How does a protein grip a surface where greasy side chains, charged groups and the polar backbone of β-strands lie side by side? Whatever it covers must give up water, and each kind of group needs something different in return. That was the problem facing a nanobody designed against small ribosomal subunit protein uS19c from Pentapetalae.

Here was the target: MTRSLKKNPFVANHLLRKINKLNTKAEKDIIITWSRASTIIPTMIGHTIAIHNGKEHLPIYITDRMVGHKLGEFSPTLNFRGHAKNDNRSRR

And here was the starting nanobody: QLQLVESGGGLVQAGGSMRLSCAASGSIGGYYIGWHRQAPGKQRELVAAILDDRTGYDDSVKGRFTISRDNTKNTVYLQMNSLKVEDTAVYYCARGSIGYGYFDYWGQGTQVTVSS

The predicted pose of the binder on its target:
Amino acid sequence: MTRSLKKNPFVANHLLRKINKLNTKAEKDIIITWSRASTIIPTMIGHTIAIHNGKEHLPIYITDRMVGHKLGEFSPTLNFRGHAKNDNRSRR
Amino acid sequence: QLQLVESGGGLVQAGGSMRLSCAASGSIGGYYIGWHRQAPGKQRELVAAILDDRTGYDDSVKGRFTISRDNTKNTVYLQMNSLKVEDTAVYYCARGSIGYGYFDYWGQGTQVTVSS
């Protein structure tokens, strides 16, 4: 039972190598990458990946719902960040 | 407000070792802690990170640097071995939460200078 990615998804070679190495060792080390364009594939589920957003590497935990999306979708730049929900902005 | 205070920096010869400490005024358990560095004229970069028992390293320091934490002291360490001149930078620790991916607290930094 395989999830069907009908097209060959782009995954940066260095990222794929790191994921495969960790999976072979059954390890879940944090992966630091710059590759916002890589597609999340099933072998990435359960890993924590820190992705650069233009200023810093921000960590995300990969879940099965994220498969098929690009890593950059979960580490947005300033103009993408959806922060409209501030019902707790009690801030102040 | 949580405060993070880095210490342990200084001058060291290439090939040497040094341990940095990041003391927190509050809990660090369950948080994502990152050691960052900024060399003159360069952007600040993440070199090592820790979340519970998971660690991660930038390729430029992997095998030479080790991040660890002592939850009883609310302290995160960066053991730096086989230091190179290019490791010269101000080193910062920062705390963040998984989910939103922001570092919400930063230390003031500690200078590490590696001489040849």

All structures were computed, and the binding effects estimated from them have not been tested by experiment. I'll number each chain sequentially, without an antibody scheme, and compare each mutant with the parent, meaning the best design up to that point.

## Y32R+Y102Q

Let's begin with the binder's Tyr32, in CDR1, which rested against target Ile30 and Pro59, and Tyr102, in CDR3, which grazed target Leu58. With arginine and glutamine in their places, the mutant was predicted to bind worse. It could not be placed reliably on the target; perhaps a charge suited those nonpolar neighbors poorly.

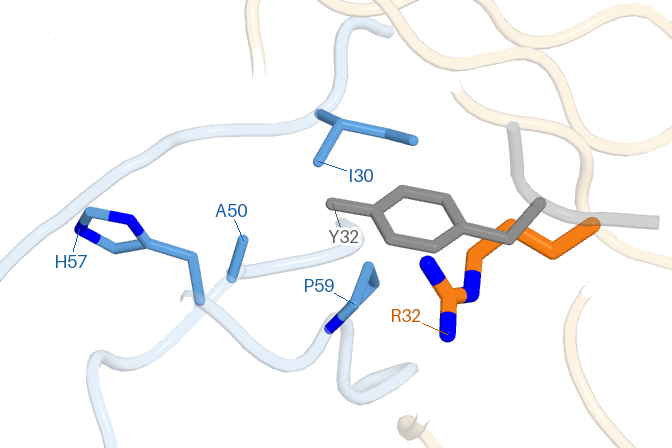
Y32R near target Ile30 and Pro59, with the old side chain gray, the new one orange and target residues blue. These views use one predicted model apiece and draw its polar contacts as dashes; the text goes by what most predictions agree on, which may be fewer bonds.

## Y32K+L51K

Next, lysines replaced both that same Tyr32 and CDR2's Leu51, which brushed target Ile30. The pair was computed to be unfavorable. Again no trustworthy pose emerged, and either lysine might have been costly to strip of water beside the isoleucine.

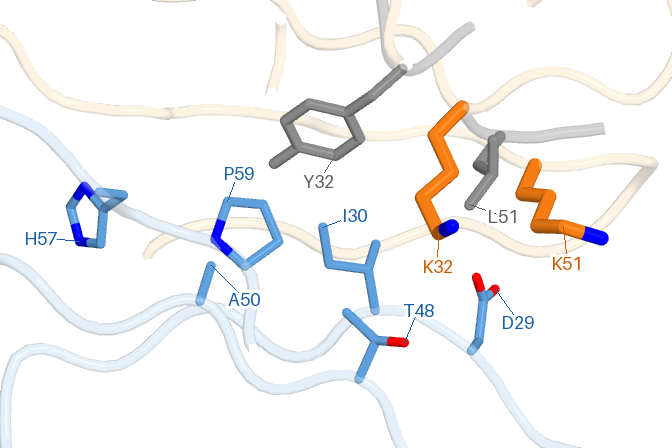
Y32K+L51K near target Asp29, Ile30 and Pro59.

## Y32F+Y100F

Here two binder tyrosines lost their hydroxyls: Tyr32, over target Ile30 and Pro59, and CDR3's Tyr100, which had no lasting partner. This mutant was predicted to bind better and became the parent. Phe32 kept both contacts and added target Thr48, while binder Arg44 gained a backbone hydrogen bond with target Lys55. Phe100 remained unengaged, so I suspect the less polar ring at 32 helped, though neither substitution was tested alone.

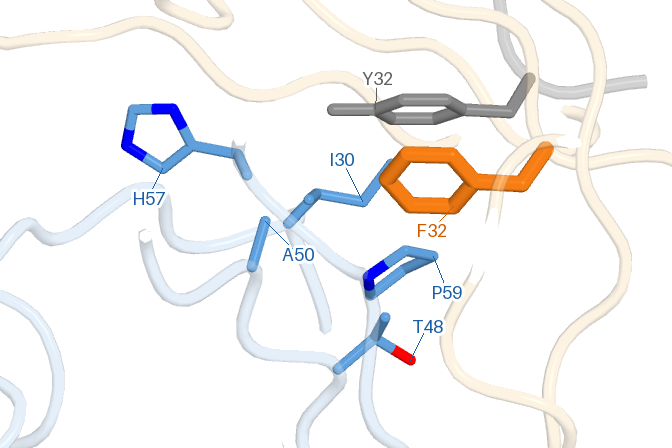
Y32F with target Ile30, Thr48 and Pro59.

## T55V+Y102F

CDR2's Thr55 shared a backbone hydrogen bond with target Ile30, and binder Tyr102 now lay against target Phe80. Substituting valine and phenylalanine left predicted binding about the same, so the parent stayed. Val55 kept the bond, and Phe102 leaned on target Arg81. Apparently neither hydroxyl was needed.

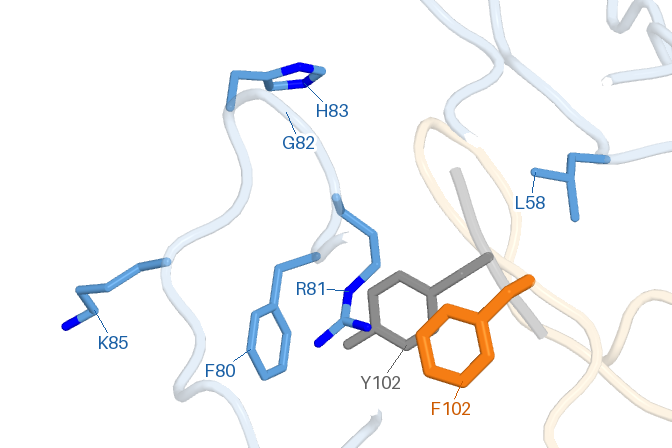
Y102F near target Leu58, Phe80 and Arg81.

## T55Y+Y57M

What about tyrosine for Thr55, the backbone partner of target Ile30, plus methionine for CDR2's Tyr57, which skimmed target Lys18, Ile30 and Ile32? The result was expected to be a weaker binder. Hydrogen bonds to target Asp29 and Lys18 appeared, but those to Lys55 and Trp34 vanished, as did binder Phe32's contact with target Thr48. The local gains may have shifted the wider interface.

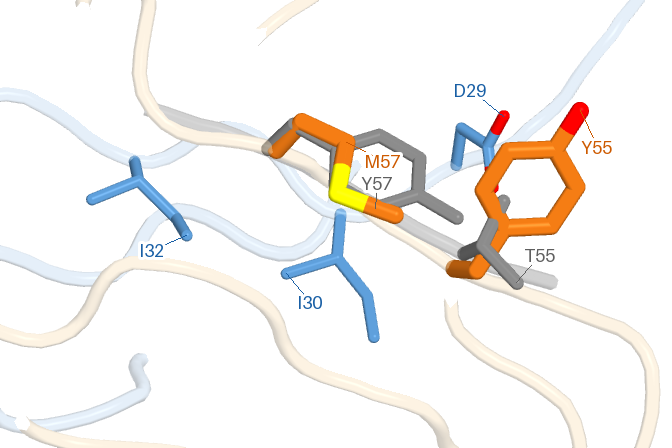
T55Y+Y57M with target Asp29, Ile30 and Ile32.

## F32D+Y57V

Aspartate replaced binder Phe32, which covered target Ile30, Thr48 and Pro59, and valine replaced the lightly engaged Tyr57. This was computed to be strongly unfavorable, and no dependable pose was found. Trading a ring for a short carboxylate on a largely nonpolar patch seemed the likelier cause.

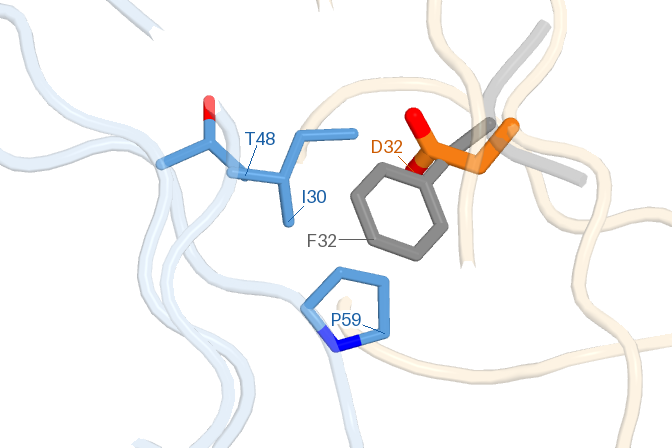
F32D with target Ile30, Thr48 and Pro59.

## I98Y+Y105T

In CDR3, Ile98 sat against target Tyr61, whereas Tyr105 made no persistent contact. Changing them to tyrosine and threonine gave a mutant predicted to bind worse. Tyr98 still met Tyr61, and binder Thr55 even gained a hydrogen bond to target Asp29, so the contacts did not explain the loss.

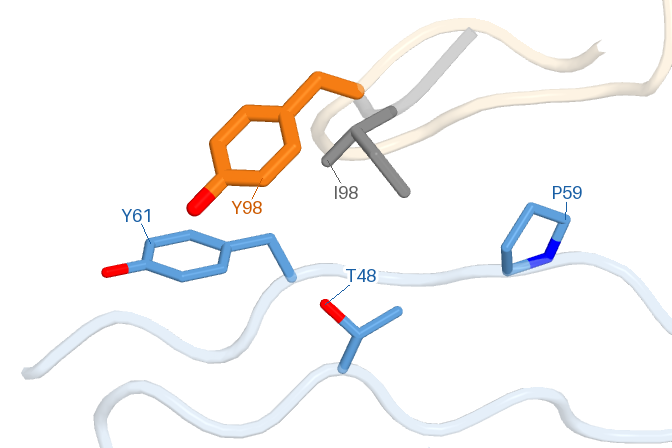
I98Y with target Thr48, Pro59 and Tyr61.

## Y57F+F103Y

This mutant removed a hydroxyl from binder Tyr57, at the fringe of target Lys18, Ile30 and Ile32, and added one to CDR3's Phe103, which rested on target Pro59. It was expected to be a stronger binder, and both substitutions were carried forward. Tyr103 lay along target His57, Leu58 and Pro59 and hydrogen-bonded to the His57 backbone. Phe57 stayed peripheral, and binder Arg44 lost its bond to target Lys55. Tyr103 plausibly supplied the gain, though the pairing left that open.

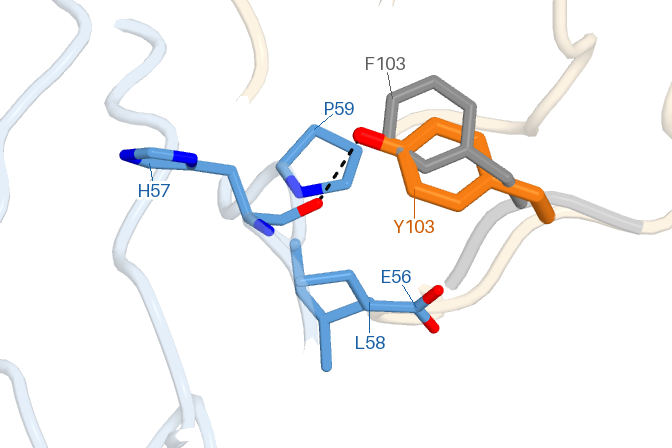
F103Y with target His57, Leu58 and Pro59.

## I98F

Binder Ile98, still against target Tyr61, now became phenylalanine. The substitution was computed to be roughly neutral and was not kept. The ring found no stable partner, but binder Tyr103 picked up target Glu56, possibly compensating.

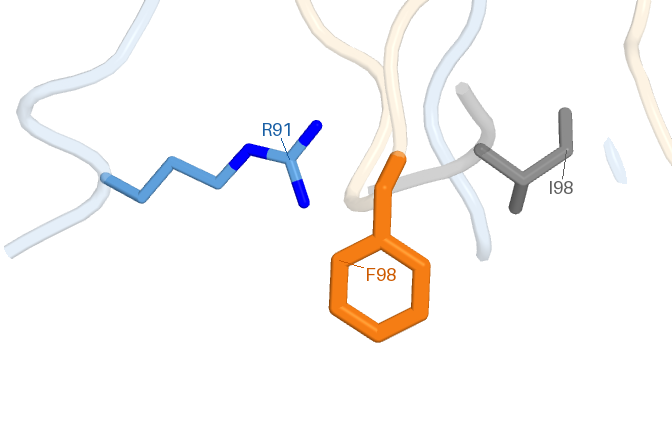
I98F with target Arg91, the old binder overlaid on the new pose.

## L51I+T55V

Two CDR2 residues met target Ile30, Leu51 glancingly and Thr55 through its backbone. With isoleucine and valine there, the mutant was predicted to bind much like the parent, which was retained. Ile51 settled more fully against Ile30 and Val55 preserved the hydrogen bond, suggesting that extra packing here was worth little.

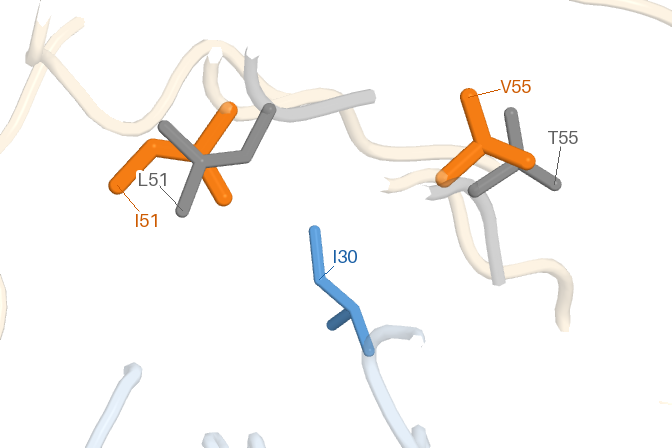
L51I+T55V beside target Ile30.

## Y103H

Recall that binder Tyr103 spanned target His57 through Pro59 and bonded to the backbone there. Histidine in its place was computed to be unfavorable. His103 held no consistent contact, and binder Arg44 lost a salt bridge with target Glu56. The smaller, more polar ring probably could not match tyrosine's reach or packing.

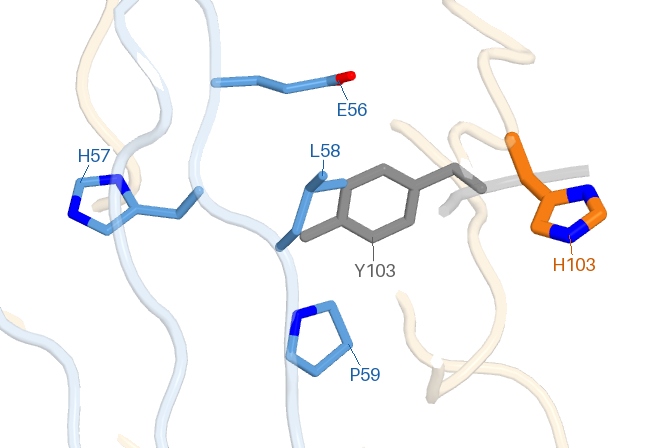
Y103H with target Glu56, His57, Leu58 and Pro59.

## S97R

Ser97 in CDR3 had no regular contact with the target. With arginine there, the mutant was predicted to bind better and took over as parent. Arg97 itself only grazed target Pro59, but binder Ile98 gained packing against target Thr48 and Ile60, and binder Arg54 hydrogen-bonded to that threonine. The benefit may therefore have been indirect, through a reseated loop.

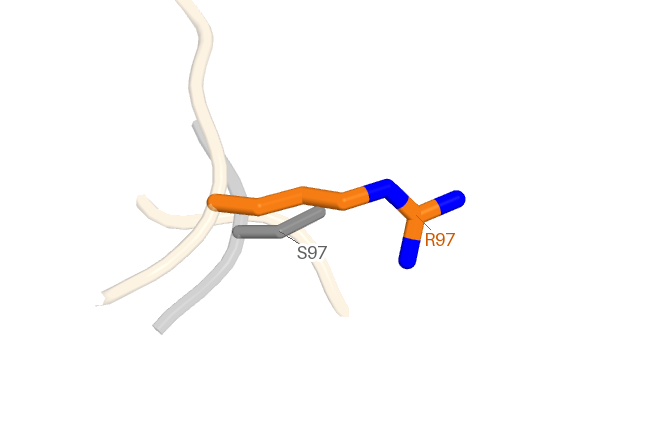
S97R, with no target residue near enough to draw.

## F57Y+I98P

Binder Ile98 now nestled among target Thr48, Pro59, Ile60 and Tyr61. It became proline, while binder Phe57, skirting target Lys18, Ile30 and Ile32, reverted to tyrosine. This mutant was expected to be a far weaker binder. Pro98 made only faint contacts, and hydrogen bonds from binder Gly99 to target Pro59 and binder Arg54 to target Thr48 disappeared. Proline's constrained backbone may have distorted the loop.

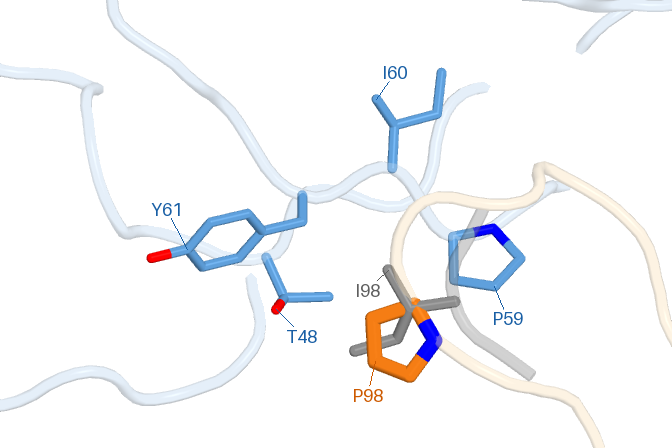
I98P with target Thr48, Pro59, Ile60 and Tyr61.

## G99N+Y102G

Asparagine replaced binder Gly99, the backbone partner of target Pro59, and glycine replaced binder Tyr102, which brushed target Leu58. Together they were computed to be unfavorable. Asn99 kept its bond and added contacts with target Ile60 and Tyr61, yet binder Arg54 lost its bond to target Thr48. Relocating a glycine may have altered the loop's preferred shape.

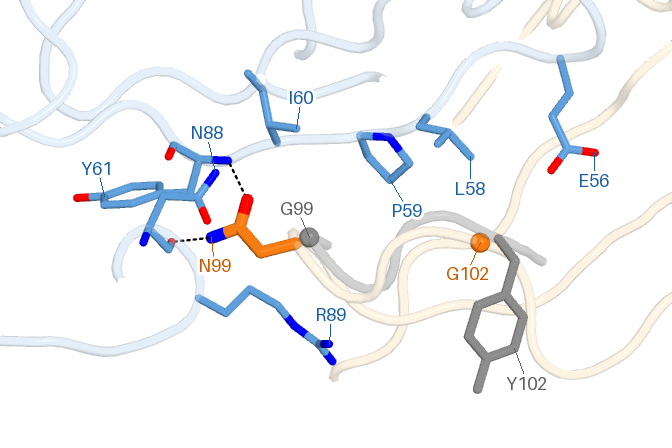
G99N+Y102G near target Leu58, Pro59, Ile60 and Tyr61.

## F32E

Back in CDR1, Phe32 lay on target Ile30 and Pro59, and glutamate replaced it with nothing else changed. The mutant was predicted to bind far worse and had no reliable pose. Here position 32 alone was responsible, presumably through lost packing and the cost of burying a charge.

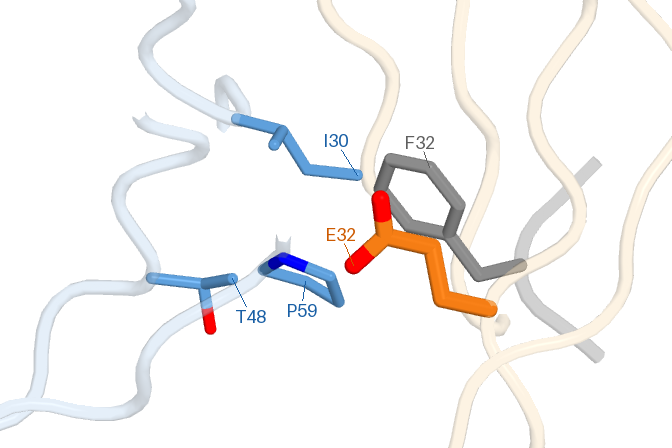
F32E with target Ile30, Thr48 and Pro59.

## T55I+Y102R

Binder Thr55, bonded to target Ile30, became isoleucine, and binder Tyr102, just reaching target Leu58, became arginine. Expected binding hardly moved, and the parent stood. Both contacts persisted, consistent with one position working through its backbone and the other lying at the rim.

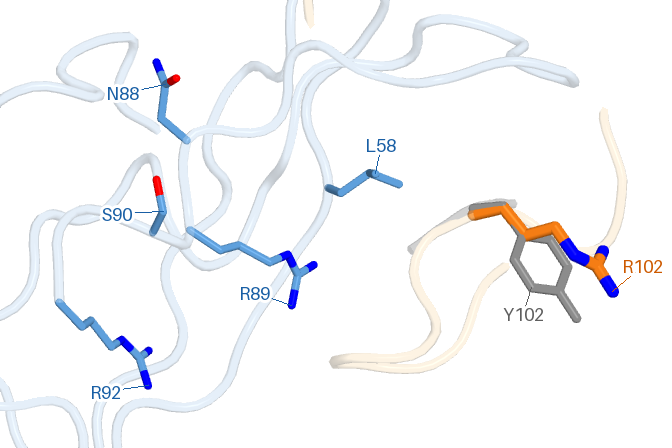
Y102R near target Leu58, Asn88 and Arg89.

## F100Q

Binder Phe100, which had no settled target partner, was exchanged for glutamine. This was computed to be about neutral and was not adopted. Gln100 was equally unengaged, suggesting that the ring contributed little.

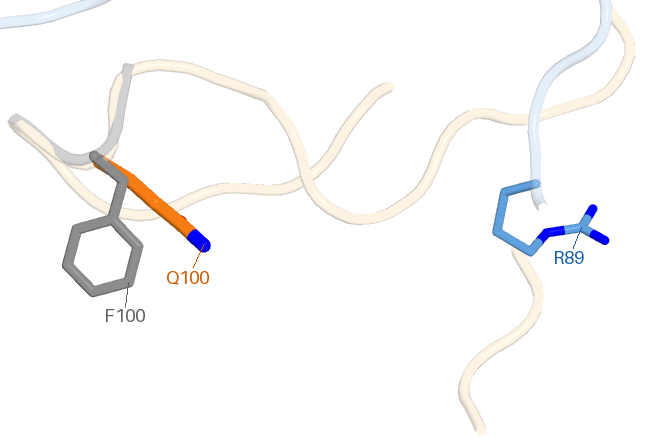
F100Q near target Arg89.

## F32R

Arginine then took the place of binder Phe32 over target Ile30 and Pro59. This mutant was expected to be a much weaker binder, and its placement was uncertain. Since both signs of charge fared badly, the patch most likely preferred a nonpolar partner.

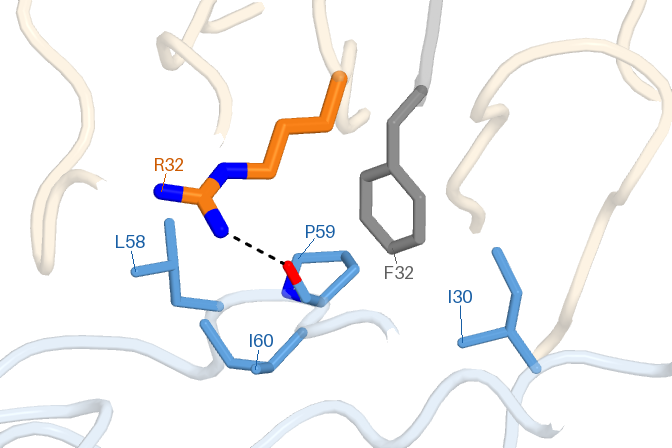
F32R near target Ile30, Leu58, Pro59 and Ile60.

## The interface as a whole

The highest-ranked design carried Y32F+Y57F+S97R+Y100F+F103Y and was predicted to bind far better than the start, with a confidently modeled interface.

Its sequence was: QLQLVESGGGLVQAGGSMRLSCAASGSIGGYFIGWHRQAPGKQRELVAAILDDRTGFDDSVKGRFTISRDNTKNTVYLQMNSLKVEDTAVYYCARGRIGFGYYDYWGQGTQVTVSS

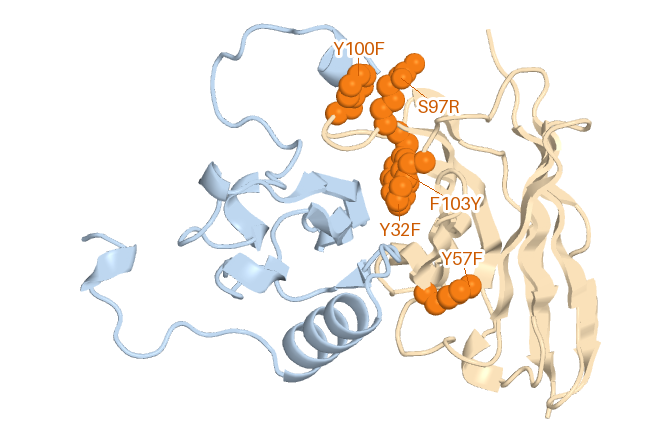
The final complex, with the target pale blue, the binder pale orange and side chains that differ from the start as orange spheres.

So what did this target want? The predictions favored three binder side chains around target Pro59: a nonpolar ring at 32, also covering target Ile30; isoleucine at 98, reaching target Thr48, Ile60 and Tyr61; and tyrosine at 103, combining packing with a hydrogen bond to the target's His57 backbone. They also favored arginine at 97, perhaps as support for CDR3.

Binder positions 55 and 99 supplied backbone hydrogen bonds, with threonine, valine or isoleucine all acceptable at 55. In the framework, Leu46 lay against target Ile32 and His57, while Arg44 and Asp59 formed salt bridges with target Glu56 and Lys18, though none was varied. Binder positions 100 and 102 offered some latitude.

Above all, the predictions argued against charge at binder position 32. They also disfavored histidine at 103 and, on the evidence of paired substitutions only, proline at 98 or moving CDR3's glycine from 99 to 102.